Biochemist: The target is a winged helix DNA-binding protein from Burkholderiales: MQIISEMDAYDRKRMKLMMSLTQTSKAYKAMADRRVSGFGLSQAMALPAVMISRMGNHVRLSDVAELLDLAPSSLVRIMDQLIEAGLLVRVEDESDRRAKILTLTDEGLKRVDLIEQAFSPFRRELLKDVTEEDIDACQRVFDALGGAIRKYDDSRET

The starting minibinder is: MTAEEAKELAEEYRRRYAEYDRQYAEIHAKYGNIDTPEARAEMQEPHREYMAVGKRLVAENYGL

Predicted complex (target, then binder):
């Protein structure tokens, strides 16, 4: 009680924002996982698969890890799961044999298309009462917060 | 970004990657070993070019 009474009103707003972000993210993740499970995937598998398709279905594994900001070990595990499910293949680049190329199979492309078709109306319904102005403002907050977190982490590691 | 703009960006990524791959083959023929400092230096700009397009593509299109 004493700690709360010593916190100014603006600091309380900042505290509530951080908790709302955490709680809402967990809730959406659970909903998204349930929705993609009907297609035989977790969200952790579906996101990279969808992105490989959007990038033209011919991408280097190392580039995907860097572009999606995924730990290499996490990406390898996800790719192995997709390969085991018959949705992805990993082959050597003909010119650079140290590079592995990721390509969705025909079944993988069909699965991604079904996921894309399911999520567009889902997002529309969830956000039907949210204005575009509020979405833009929220995105500005996430961009600023993400930048501050990265800067804070960099200073701690030096 | 529109669907057409996203398609154009993905095509640009593929074109830049194909140019990188072509130059890699030339460097391999030139030096015989692609792991030399000289070969790595020549490949820096081509790699940076397609990754810059890739970063834009992800910034606009990553999510469910």

Structural biologist: Every structure here, and every gain, loss or tie, is computed rather than measured.

Biochemist: The first trial is G54I+L57I+G63M. Binder Gly54 grazes target Leu67, Leu57 rests on target Met55, and Gly63 makes a backbone hydrogen bond with target Arg54. Would this variant outcompete the starting design?

Structural biologist: No, it is predicted to lose badly. No reliable pose emerges. Larger side chains may not fit at the glycines, but no single mutation can be blamed.

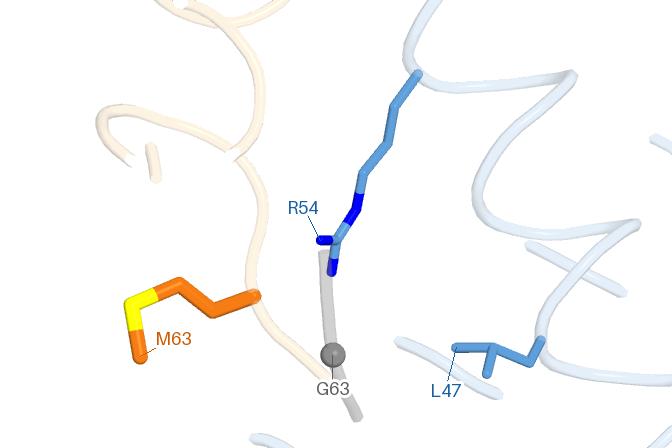
G63M near target Leu47 and Arg54, with the old side chain gray, the new one orange and target residues blue. Throughout, dashed lines are the polar contacts of just the one model drawn; the description keeps to bonds found in a majority of the models.

Biochemist: In Y17T+I34V+L64N, binder Tyr17 contacts target His58 and Arg60, Ile34 brushes Arg98, and Leu64 lies against Leu47 and Phe119. How would you classify it?

Structural biologist: Strongly affinity-reducing, by prediction. The binder cannot be placed with confidence; losing hydrophobic surface at 17 and 64 could contribute.

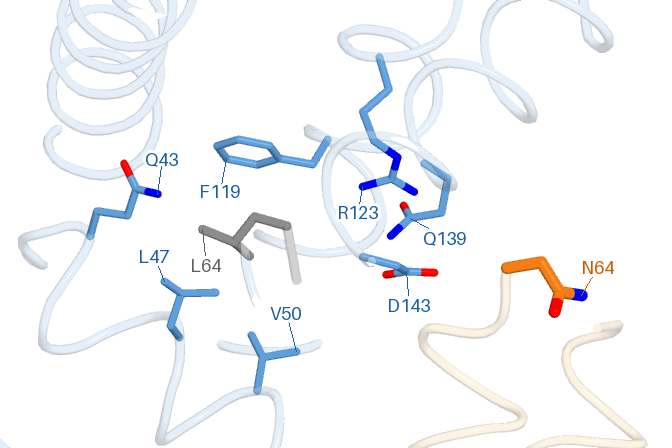
L64N, overlaid on the earlier pose, near target Leu47, Val50 and Phe119.

Biochemist: Is G54A alone, at the glycine skimming target Leu67, tighter or looser?

Structural biologist: Looser in the model, so the starting sequence remains the working design. The alanine packs against Leu67, so contacts don't explain the loss. Perhaps the second helix needs a close approach here.

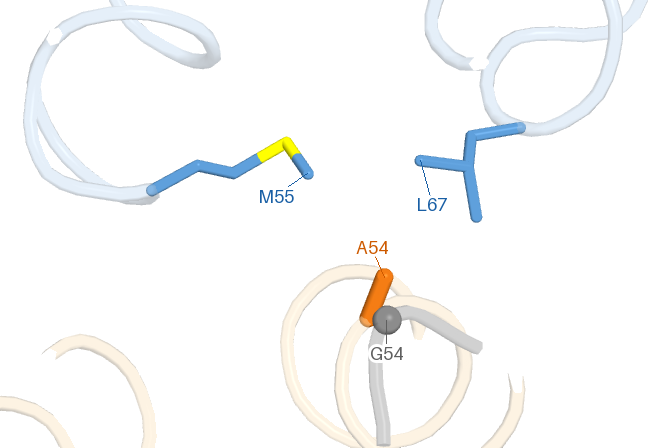
G54A beside target Met55 and Leu67.

Biochemist: Binder Tyr24, in the first helix, touches target Ser95 and hydrogen-bonds to Asp96. Will Y24R bind worse?

Structural biologist: No, about equally, by prediction, and it isn't kept. Arginine forms salt bridges with target Asp93 and Asp96, but repulsion from target Arg60 may cancel the benefit.

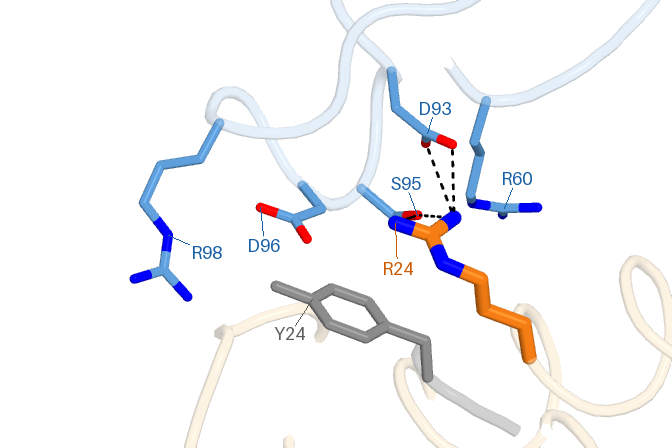
Y24R among target Arg60, Asp93, Ser95 and Asp96.

Biochemist: Does L64I, at the terminal leucine touching target Leu47 and Phe119, gain or lose affinity?

Structural biologist: Neither, computationally, so leucine stays. Isoleucine keeps both contacts and adds target Val50, suggesting that either aliphatic shape suits this hydrophobic patch.

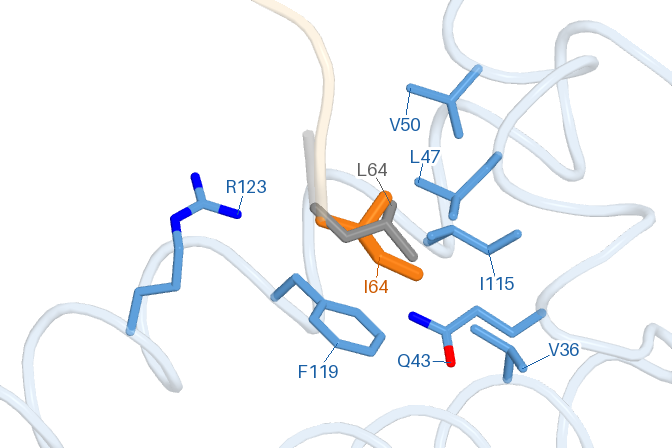
L64I against target Leu47, Val50 and Phe119.

Biochemist: What is the outcome of Y24E, replacing the tyrosine on target Ser95 and Asp96?

Structural biologist: No meaningful predicted shift, and tyrosine stays. Glutamate pairs with target Arg60 but sits near Asp93 and Asp96. On this mixed surface, either charge seems to bring both attraction and repulsion.

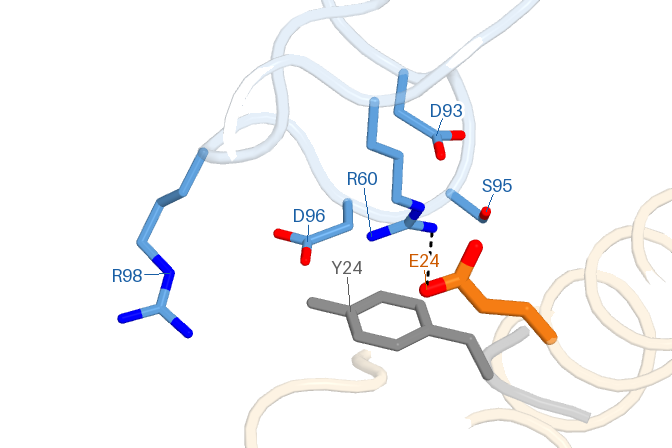
Y24E among target Arg60, Asp93, Ser95 and Asp96.

Biochemist: Take Y17R+I34L+Y62R. Binder Tyr17 lies on target His58 and Arg60, Ile34 grazes Arg98, and Tyr62 contacts Leu47, Met51 and Leu68. Would it outcompete the working design?

Structural biologist: Yes, plausibly, by prediction, and it becomes the working design. Arg17 hydrogen-bonds to the backbone of target Met55, Asn57 and His58, and Leu34 meets Asp96. Arg62 still packs on target Met51 and Leu68, and bonds to the latter's backbone. Binder Asp21 also gains a salt bridge with target Arg60. Arginine's long reach to backbone carbonyls may help, though the three mutations share the credit.

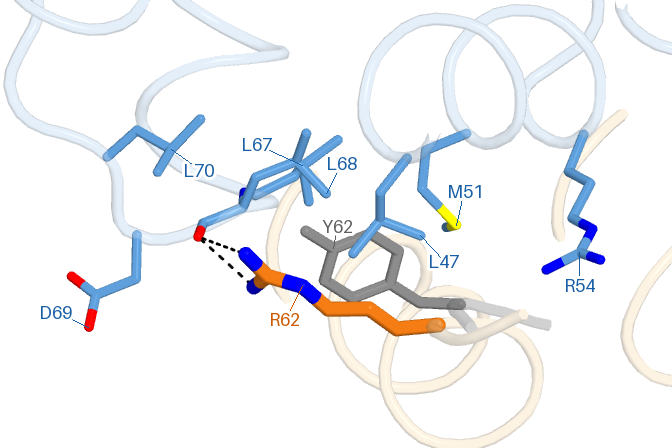
Y62R near target Leu47, Met51 and Leu68.

Biochemist: In R17H+Y20E, binder Arg17 holds those backbone bonds, while Tyr20 only skims target Arg60 and Asp63. Enhancing, reducing or neutral?

Structural biologist: Sharply affinity-reducing in the model. Glu20 pairs with target Arg60, but His17 keeps only the backbone bond to His58. Histidine may be too short to replace arginine, though glutamate could also be costly.

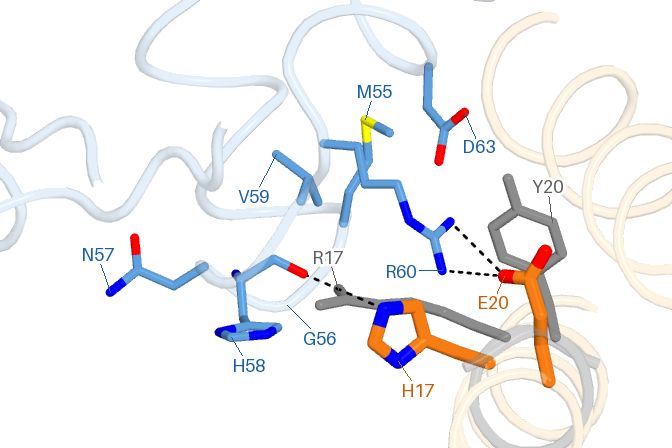
R17H+Y20E near target Met55, Asn57, His58 and Arg60.

Biochemist: Consider G32F+N33Y+R62M. Binder loop residues Gly32 and Asn33 have no steady target contacts, while Arg62 engages target Met51 and Leu68. Tighter or looser?

Structural biologist: Much looser, as computed. Phe32 finds no lasting partner, Tyr33 reaches target Ser95 and Asp96, and Met62 touches Leu47 instead of arginine's partners. Losing the Leu68 backbone bond or straining the loop could be responsible.

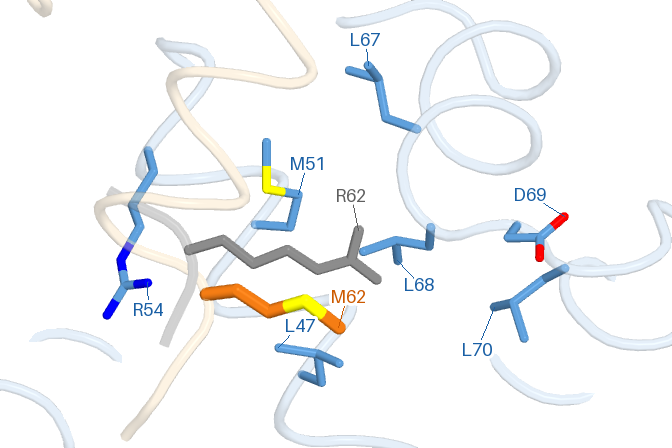
R62M near target Leu47, Met51 and Leu68.

Biochemist: Binder Tyr24 now touches target Arg60 and hydrogen-bonds to Asp96. Will Y24R bind worse in this background?

Structural biologist: No, it is predicted to bind better, and it joins the working design. Arg24 again bridges to target Asp93 and Asp96, and now packs against Arg60. Binder Asp21's pairing with Arg60 may soften the repulsion, which could explain why a previously neutral mutation now helps.

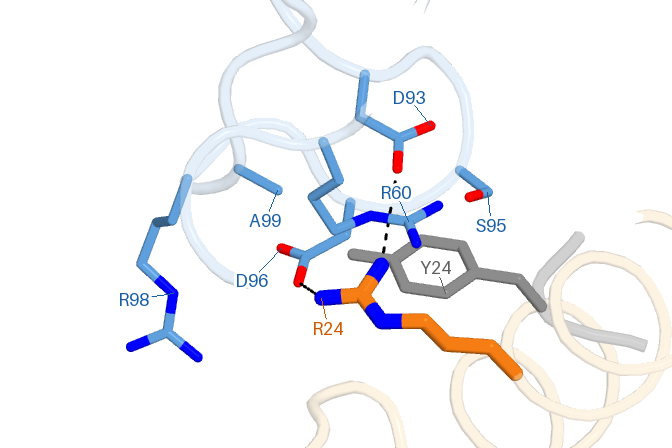
Y24R among target Arg60, Asp93 and Asp96.

Biochemist: With N33G+L57F, binder Asn33 just brushes target Arg98, and Leu57 sits on Met55. Does affinity rise or fall?

Structural biologist: Predicted affinity rises, and both mutations carry forward. Phe57 covers target Arg54 as well as Met55, while Gly33 has no steady contact. The broader ring may pack better, or glycine may relax the loop.

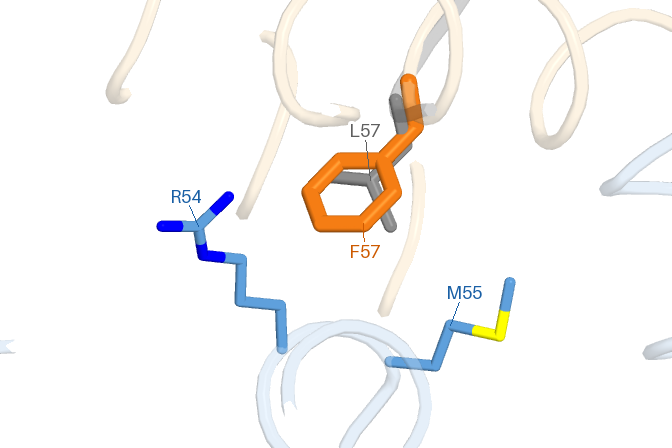
L57F against target Arg54 and Met55.

Biochemist: In Y13F+F57Y+L64N, binder Tyr13 touches target Met55, Phe57 covers Arg54 and Met55, and Leu64 now contacts Val50, Ile115 and Phe119. What is the outcome?

Structural biologist: A predicted reduction. Both aromatics keep their packing, and Tyr57 adds a bond to target Arg54's backbone. Asn64 loses target Val50, Ile115 and a backbone hydrogen bond with Tyr28. A polar amide in that hydrophobic patch is the likeliest cause, though it isn't isolated.

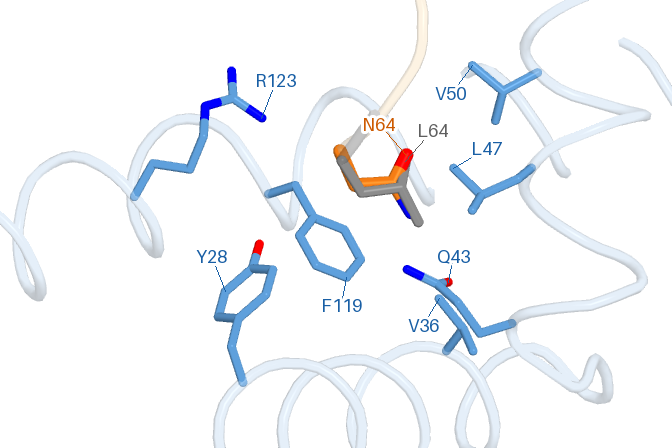
L64N near target Tyr28, Val50 and Phe119.

Biochemist: Binder Lys55 hardly reaches target Glu66 and Leu67. Would K55N outcompete the working design?

Structural biologist: Plausibly not; they look evenly matched in the model, and lysine stays. Asparagine only grazes Leu67, so this position probably contributes little.

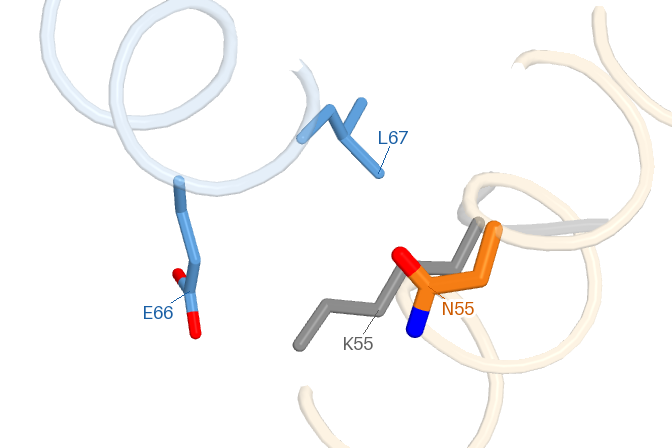
K55N near target Glu66 and Leu67.

Biochemist: How would you classify Y50W+V58W+N61Q? In the second helix, binder Tyr50 rests on target Asp63, Val58 meets Leu67 and Leu68, and Asn61 makes a backbone hydrogen bond with Arg54.

Structural biologist: Heavily affinity-reducing, by prediction, with no dependable pose. All three side chains grow, so crowding is plausible, especially with tryptophan replacing valine.

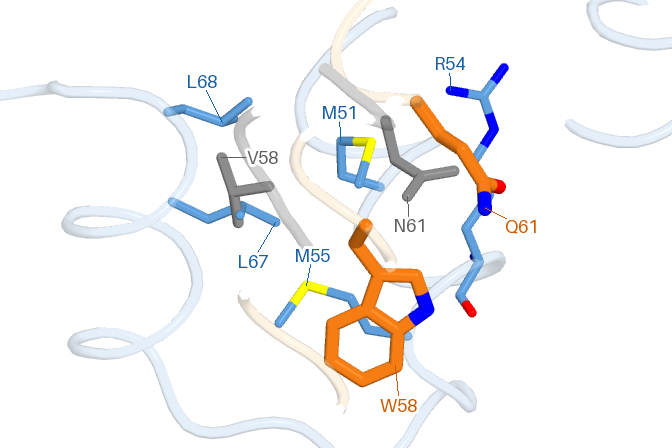
V58W+N61Q near target Arg54, Leu67 and Leu68.

Biochemist: In R17N+M51Y, binder Arg17 bonds to the target backbone, and binder Met51 lies across target Asp63, Glu66 and Leu67. Tighter or looser?

Structural biologist: Far looser, as modelled, and the pose is uncertain. Asparagine may lack arginine's reach, and a rigid ring may not fit where methionine bends.

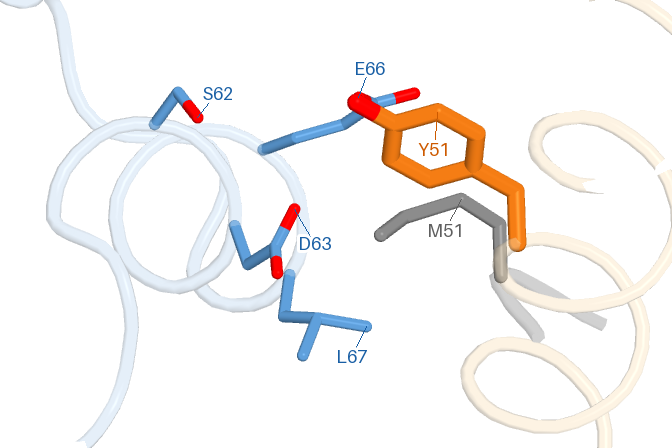
M51Y, overlaid on the earlier pose, near target Asp63, Glu66 and Leu67.

Biochemist: For Y50N+V58T+L64K, binder Tyr50 touches target Asp63, Val58 the Leu67 and Leu68 pair, and Leu64 the Phe119 patch. Will it bind worse?

Structural biologist: Yes, much worse, by prediction. No convincing complex forms, perhaps because three packing residues become more polar at once.

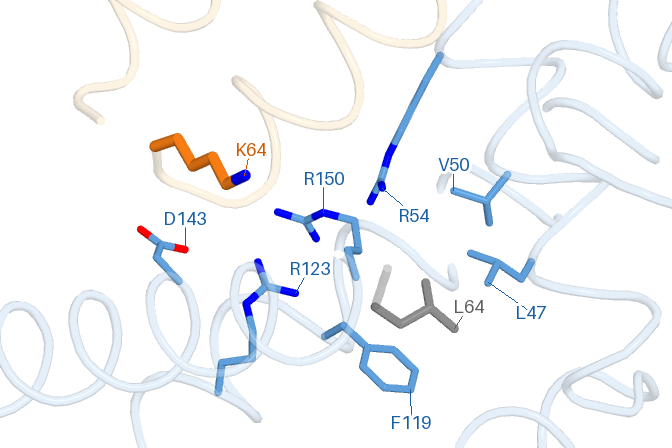
L64K, overlaid on the earlier pose, near target Val50, Phe119 and Arg123.

Biochemist: Which design is best overall?

Structural biologist: The working design, carrying Y17R+Y24R+N33G+I34L+L57F+Y62R, has a confident modelled interface and is predicted to bind far better than the start: MTAEEAKELAEEYRRRRAEYDRQRAEIHAKYGGLDTPEARAEMQEPHREYMAVGKRFVAENRGL

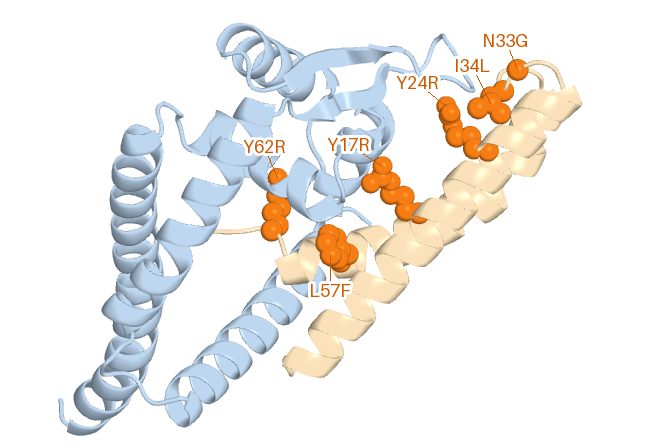
The final complex, with the target pale blue, the binder pale orange and side chains differing from the start as orange spheres.

Biochemist: What does this target want from a binder?

Structural biologist: The predictions favor arginine at binder positions 17 and 62, reaching the target backbone around His58 and at Leu68. With Arg17, Leu34 and Arg62 in place, they also favor Arg24 facing target Asp93 and Asp96, alongside binder Asp21 paired with target Arg60.

For packing, the favored design puts Phe57 over target Arg54 and Met55, flexible Met51 and compact Val58 against target Leu67, and an aliphatic residue at 64 against target Val50, Ile115 and Phe119. Position 55 appears more forgiving.

The predictions argue against enlarging binder Gly54, where even alanine costs affinity. They also disfavor shortening Arg17, replacing Arg62 with methionine, adding bulk at 51, 58 or 63, and putting polar side chains at 58 or 64, although those warnings all rest on combined mutations.